# Designing a nanobody against a HicA family toxin

The target is a type II toxin-antitoxin system HicA family toxin: MGALSNVSIAQFRAVLTMLGLRCVRTKGGHEAWQEEGMFRPVIFQTHVDPVPEFIIRSNIRTLGITREEFIRLLNS

The starting nanobody, numbered sequentially along its chain: QVQLVESGGGLVQAGGSLRLSCAASGFNVEFFNMAWFRRAPGKEREFVAYIKRLSDITEYTDSVKGRFTISRDHAKNTVSLQMNSLRPEDTAVYYCAKGIVSNPTIPNYWGQGTRVTVSA

Folding the sequences together gives this model.
């Protein structure tokens, strides 16, 4: 089991908050989170908990962090 | 509210040392690339040093390698630049900067700057 296969929505929001992102839009069961200067927001569904692993992987790419950095933040 | 406040600048003779400090508020300095830039009179702002988020990895512009050391203090939420063996060409206003999470080499917040003057 990978460390990314059981990330709750609450955990994911906590990591985004640590990285300085804020929710900038809520529509249709999705949240969009962004920091000043980011080109593209992080987007995820709020009705799917835990967050699907492929959504976590996609958003790690959007955030520009490594898997290891993300896991370190999860365990913070 | 993100804020960066530099201190520790001043007048120093060549060969001397100064330690600059950058106090951060509104975010945790551990989670972002933090950097020092400088602007010499009549020149564009240039990169000096950075410390990579979530690590002790640092990078320096060639002209300061071996003389300057960037460091982070998690407890005080500060970043410092120890400047040794100072030269007149190090004269500049020094700025602390916070990187964007998705592109950490691009700053999104800057301090007001602290002036360093190195006399011959």
């Amino acid at each position: 089991m990978g460390a990314l296969s059981n990330v709750s929505i609450a955990q994911f929001r906590a990591v985004l908050t640590m990285l300085g992102l804020r929710c900038v839009r809520t529509k249709g069961g999705h949240e969009a989170w962004q920091e000043e200067g980011m080109f593209r927001p992080v987007i995820f569904q709020t009705h799917v908990d835990p967050v699907p692993e492929f959504i976590i992987r996609s958003n790690i790419r959007t955030l520009g962090i490594t898997r290891e950095e993300f896991i370190r933040l999860l365990n913070s | 509210q993100v804020q960066l406040v530099e201190s520790g600048g001043g007048l120093v003779q060549a060969g001397g040392s100064l330690r600059l400090s950058c106090a951060a508020s509104g975010f945790n300095v551990e989670f972002f690339n933090m950097a020092w830039f400088r602007r010499a009179p009549g020149k564009e702002r240039e990169f000096v040093a950075y410390i990579k988020r979530l690590s002790d990895i640092t990078e320096y512009t060639d002209s300061v390698k071996g003389r300057f050391t960037i460091s982070r203090d998690h407890a005080k939420n500060t970043v410092s630049l120890q400047m040794n063996s100072l030269r007149p060409e190090d004269t500049a206003v020094y700025y602390c900067a916070k990187g964007i999470v998705s592109n950490p080499t691009i700053p999104n917040y800057w301090g007001q700057g602290t002036r360093v003057t190195v006399s011959a």

Every structure and outcome here is a computed prediction, not a laboratory measurement.

1. Is binding tighter or looser with tyrosine in place of the binder's Leu54 and leucine in place of its Val101? Looser, by prediction, so the starting design remains the current lead. Leu54 rests against target Glu69 and Arg72, and Val101 against target Leu19 and Met38, while their backbones hydrogen-bond to Arg72 and Glu35 respectively. Larger side chains may crowd these sites, but the variant has no reliable pose to confirm that.

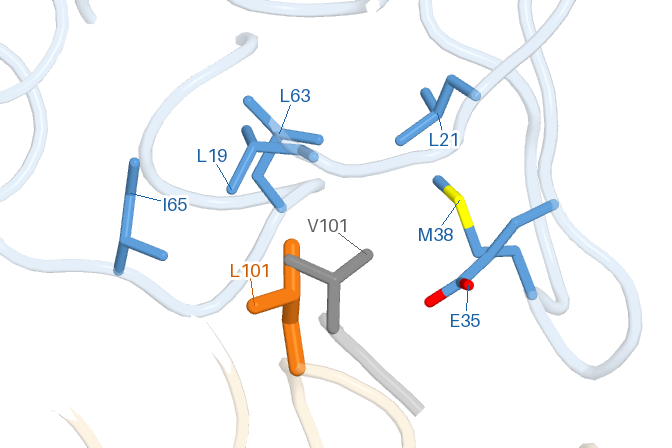
Leucine in place of Val101 near target Leu19 and Met38, with the old side chain gray, the new orange and target residues blue. Dashes in these pictures mark polar contacts in a single prediction; the text goes by what most predictions agree on, which may be fewer bonds.

2. Does the binder become less sticky with arginine in place of Ile100 and methionine in place of Ser102? Yes, it is predicted to, and neither swap is kept. Ile100 lies against target Gly37, while Ser102 touches target Met38 and Leu63 and shares a backbone hydrogen bond with the latter. Long side chains may fit poorly so near the target's backbone, though their placement is uncertain.

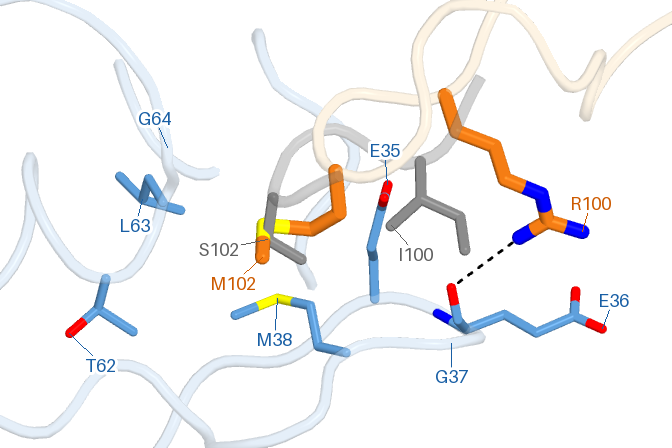
Arginine in place of Ile100 and methionine in place of Ser102, with target Gly37, Met38 and Leu63.

3. If the binder carried glycine in place of Val101 and serine in place of Asn108, would binding get stronger? No, it is expected to weaken, and the current lead stands. Asn108 hydrogen-bonds to target Glu35 and the backbone of Glu36. No dependable pose emerges, but serine may fall short of those partners, and glycine removes valine's nonpolar side chain altogether.

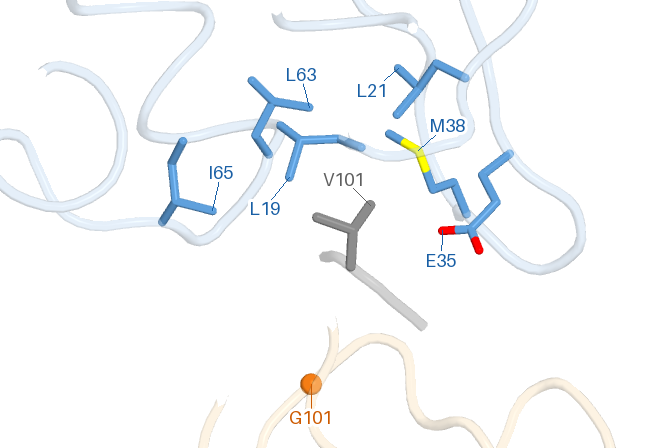
Glycine in place of Val101, laid onto the earlier design's pose beside target Leu19, Glu35 and Met38.

4. Is binding increased, decreased or unchanged with leucine in place of the binder's Val101 and phenylalanine in place of its Ser102? Decreased, as modelled, so both are dropped. The original neighbors in the binder's CDR3 loop both lean on target Met38. Enlarging them together could push the loop away, although this design cannot be placed with confidence.

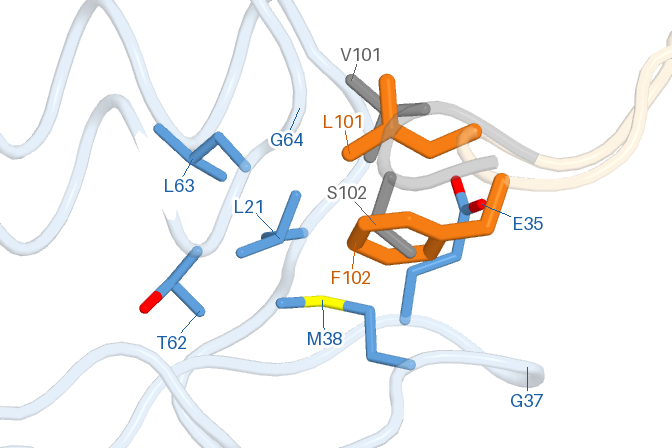
Leucine in place of Val101 and phenylalanine in place of Ser102, with target Leu21, Met38 and Leu63.

5. Tighter or looser, once the binder has isoleucine in place of Phe31 and tyrosine in place of Asn108? Looser, the prediction says, and the current lead stays. Phe31 sets its ring against target Met18 and Leu73. Isoleucine may cover that nonpolar patch less well, or tyrosine may disrupt the hydrogen bonds of Asn108. The new contacts are unresolved, and either swap could be responsible.

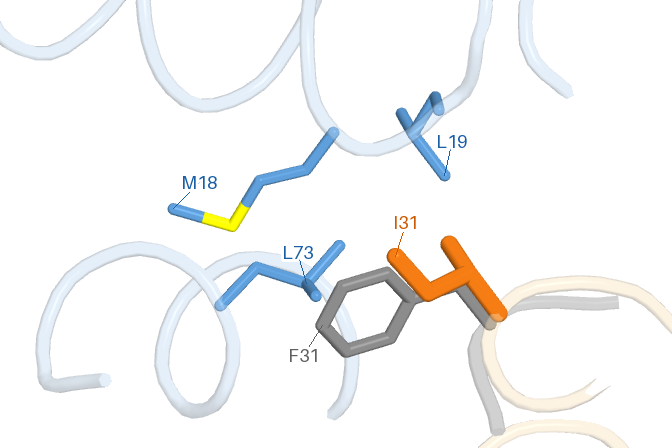
Isoleucine in place of Phe31, with target Met18, Leu19 and Leu73.

6. With lysine in place of Val101 and valine in place of Ser102, does the binder lose stickiness? Yes, its computed grip weakens, and the pair is set aside. Lysine would bring a charge to where Val101 meets the target's oily Leu19 and Met38, and burying a charge is usually costly. Branched valine might also crowd target Leu63, but no trustworthy pose supports either idea.

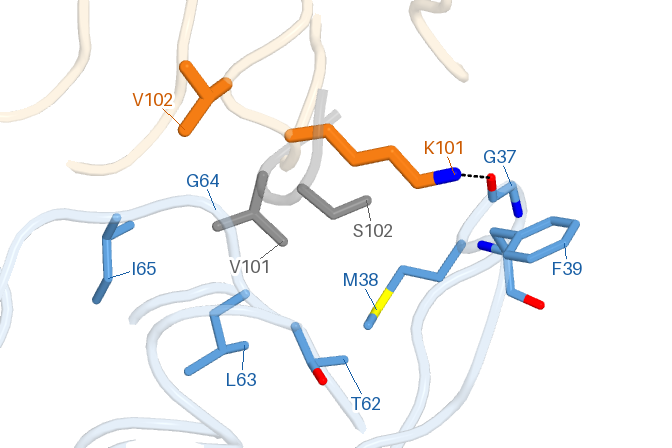
Lysine in place of Val101 and valine in place of Ser102, with target Met38, Phe39 and Leu63.

7. Would binding strengthen if the binder had only serine in place of Lys52? No, predicted binding weakens instead, so lysine stays. Lys52 merely grazes target Glu69, yet this swap leaves the binder without a settled pose. Opposite charges attract even without close contact, so the positive charge may matter more than that light touch suggests.

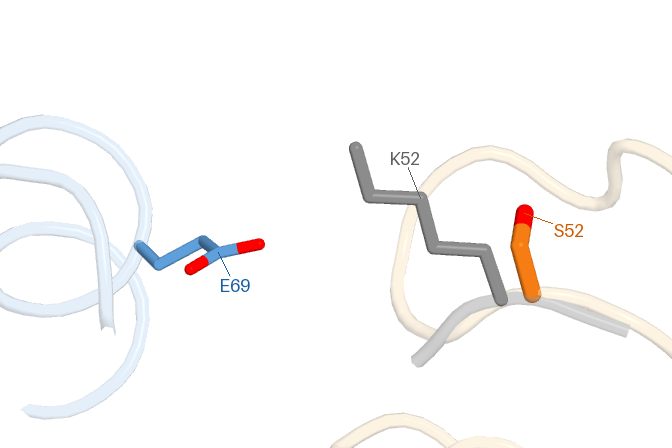
Serine in place of Lys52, with target Glu69.

8. How would you classify the effect of leucine in place of the binder's Phe31 and glutamate in place of its Gly99? Predicted binding is decreased, and the current lead holds. Gly99 just brushes target Glu35, so glutamate there could set like charges side by side. Leucine also gives up the ring that met target Met18 and Leu73. With the pose uncertain, both explanations remain guesses.

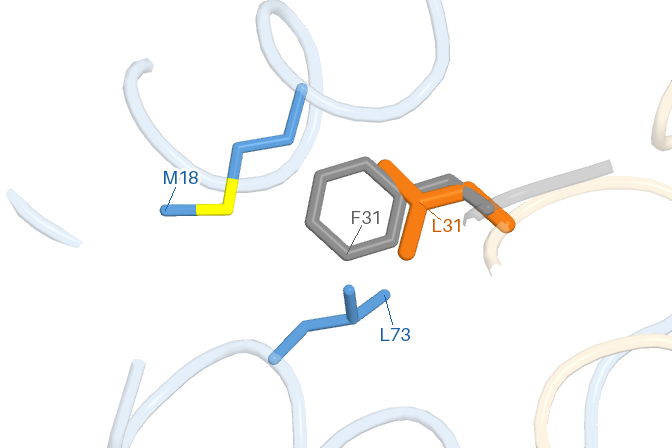
Leucine in place of Phe31, with target Met18 and Leu73.

9. Is the binder's hold tighter or looser with tyrosine in place of Phe32 and alanine in place of Val101? Looser, as computed, so neither goes forward. Both original residues touch target Leu19. The variant has no convincing pose, but alanine offers less nonpolar surface, and tyrosine adds a hydroxyl that may be unwelcome beside leucine.

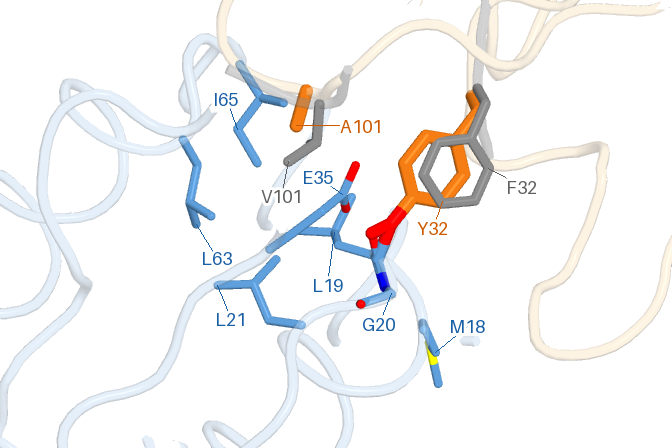
Tyrosine in place of Phe32 and alanine in place of Val101, with target Leu19, Leu21 and Glu35.

10. Is the binder less sticky with glycine in place of Val101 and histidine in place of Asn108? Yes, less sticky in the prediction, leaving the current lead unchanged. Glycine cannot reproduce valine's packing against target Leu19 and Met38, and may make the loop floppier. Histidine can hydrogen-bond, but perhaps not with asparagine's geometry at target Glu35 and Glu36. Where either would sit is unclear.

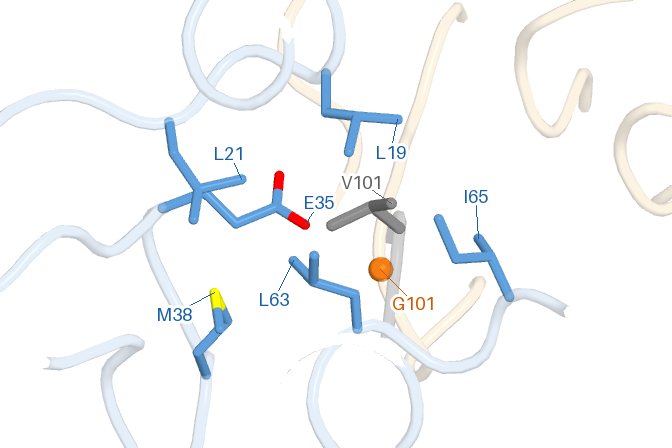
Glycine in place of Val101, with target Leu19, Glu35 and Met38.

11. If the binder carried histidine in place of Ile100 and phenylalanine in place of Ser102, would it bind more strongly? No, it is expected to bind more weakly, and both are discarded. Two rings would have to fit where the loop runs along target Gly37, Met38 and Leu63. Crowding is plausible, though the modelled arrangement is too doubtful to show it.

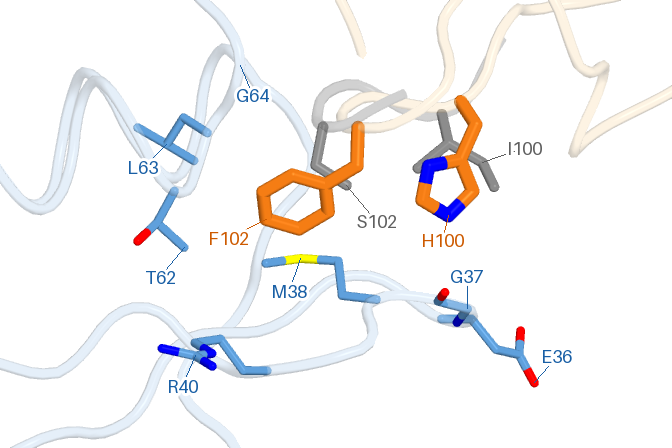
Histidine in place of Ile100 and phenylalanine in place of Ser102, with target Gly37, Met38 and Leu63.

12. Does binding increase, decrease or stay unchanged with arginine in place of the binder's Lys52 and leucine in place of its Gly99? Predicted binding increases, and this design becomes the current lead. Where lysine hardly reached target Glu69, arginine forms a salt bridge, while Leu99 only skims target Glu35, as glycine did. Binder Arg53 now also packs against Glu69, and binder Val101 trades target Met38 for Leu63. The new bridge is a likely contributor, but neither swap is tested alone.

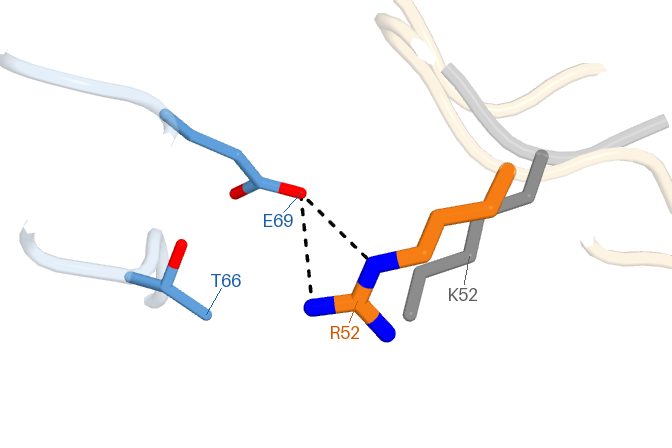
Arginine in place of Lys52, with target Thr66 and Glu69.

13. Tighter or looser with isoleucine in place of the binder's Phe32? Tighter, by prediction, so Ile32 joins the current lead. It rests on target Leu19 just as the ring did. Elsewhere, binder Tyr109 gains contact with target Glu36, while binder Glu30 loses a salt bridge to target Arg72 and binder Ser102 loses touch with target Met38. The smaller nonpolar side chain may let the loops settle differently, but these mixed changes do not clearly explain the gain.

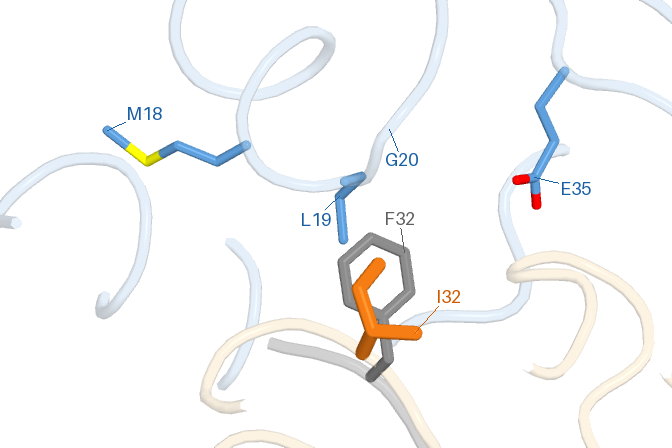
Isoleucine in place of Phe32, with target Met18, Leu19 and Glu35.

14. Does the binder become less sticky with asparagine in place of Arg52 and histidine in place of Lys98? Yes, far less sticky as modelled, so the current lead keeps both residues. Arg52 forms a salt bridge with target Glu69, and Lys98 with target Glu35. Asparagine is neutral and histidine mostly so, and no credible pose remains. Losing both charge pairs probably explains the large drop, though their shares cannot be separated.

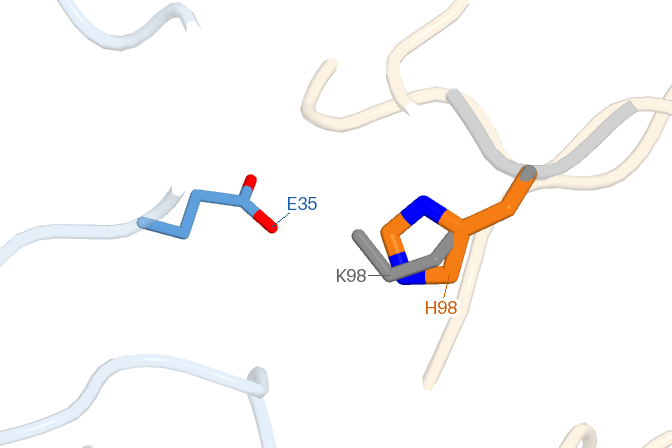
Histidine in place of Lys98, laid onto the earlier design's pose beside target Glu35.

15. Would binding get stronger if the binder carried valine in place of Ile100 and asparagine in place of Ser102? Yes, it is predicted to, and both enter the current lead. Val100 preserves isoleucine's contacts with target Gly37 and Met38. Asn102 still touches target Leu63, but exchanges serine's backbone hydrogen bond there for a bond to the backbone of target Thr62. Between them, binder Val101 gains target Leu21 and regains Met38, suggesting that the whole loop seats better.

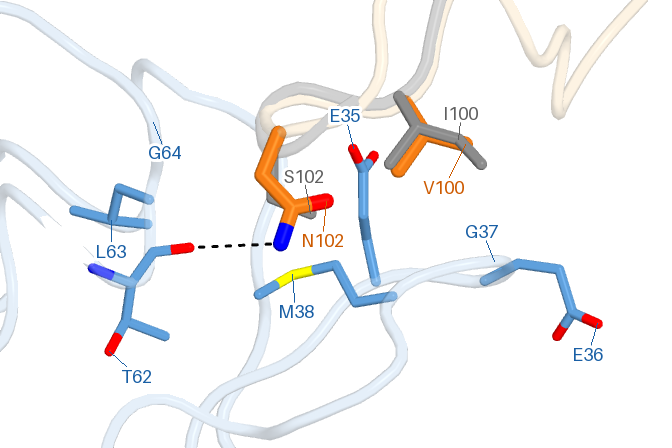
Valine in place of Ile100 and asparagine in place of Ser102, with target Gly37, Met38, Thr62 and Leu63.

16. Is binding increased, decreased or unchanged with aspartate in place of both Ile57 and Asn102 of the binder? Increased, as computed, making this the current lead. Position 57 makes no lasting target contact before or after. Asp102 keeps target Leu63, adds Met38, and hydrogen-bonds to the target's backbone at Phe39 instead of Thr62. Its carboxylate, a good acceptor for a backbone NH, may suit this spot, though an indirect contribution from Asp57 cannot be excluded.

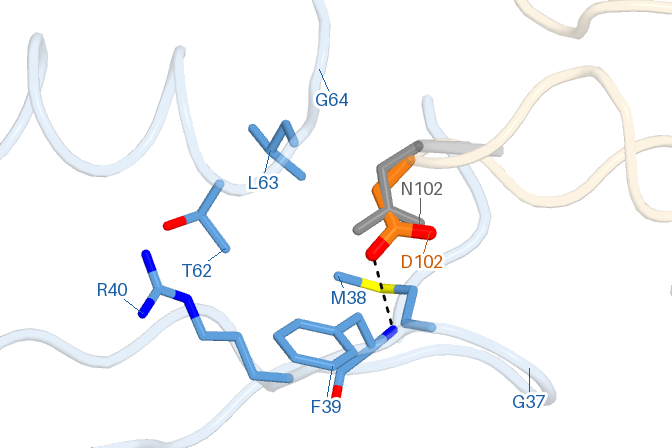
Aspartate in place of Asn102, with target Met38, Phe39, Thr62 and Leu63.

The best design overall is design 16, which carries Ile32, Arg52, Asp57, Leu99, Val100 and Asp102 and is predicted to bind far better than the starting nanobody.

Its sequence: QVQLVESGGGLVQAGGSLRLSCAASGFNVEFINMAWFRRAPGKEREFVAYIRRLSDDTEYTDSVKGRFTISRDHAKNTVSLQMNSLRPEDTAVYYCAKLVVDNPTIPNYWGQGTRVTVSA

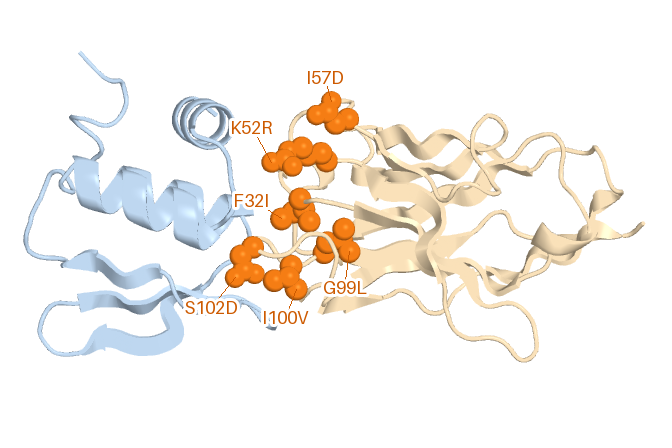
The whole final complex, with the target pale blue, the binder pale orange and side chains that differ from the start as orange spheres.

So what does this target want from a binder? The predictions favor positive side chains facing its glutamates: binder Arg52 and Arg53 at target Glu69, and binder Lys98 at target Glu35. In the confidently modelled final interface, binder Glu30 also pairs with target Arg72, and binder Asn108 hydrogen-bonds to target Glu35 and Glu36.

They also favor nonpolar cover for the target's helices, with binder Phe31 on Met18 and Leu73, binder Leu54 against Glu69, Arg72 and Leu73, and binder Ile32 on Leu19. Ile32 is the only gain traced to a single swap. In CDR3 they favor compact valines at 100 and 101 around target Met38, followed by a short polar residue at 102 that can hydrogen-bond to the target's backbone.

The predictions argue against removing the positive charge at binder position 52. More tentatively, because these swaps came in pairs, they also discourage replacing Phe31, Leu54, Lys98, Val101 or Asn108, or putting long or ring-bearing side chains at 100 and 102.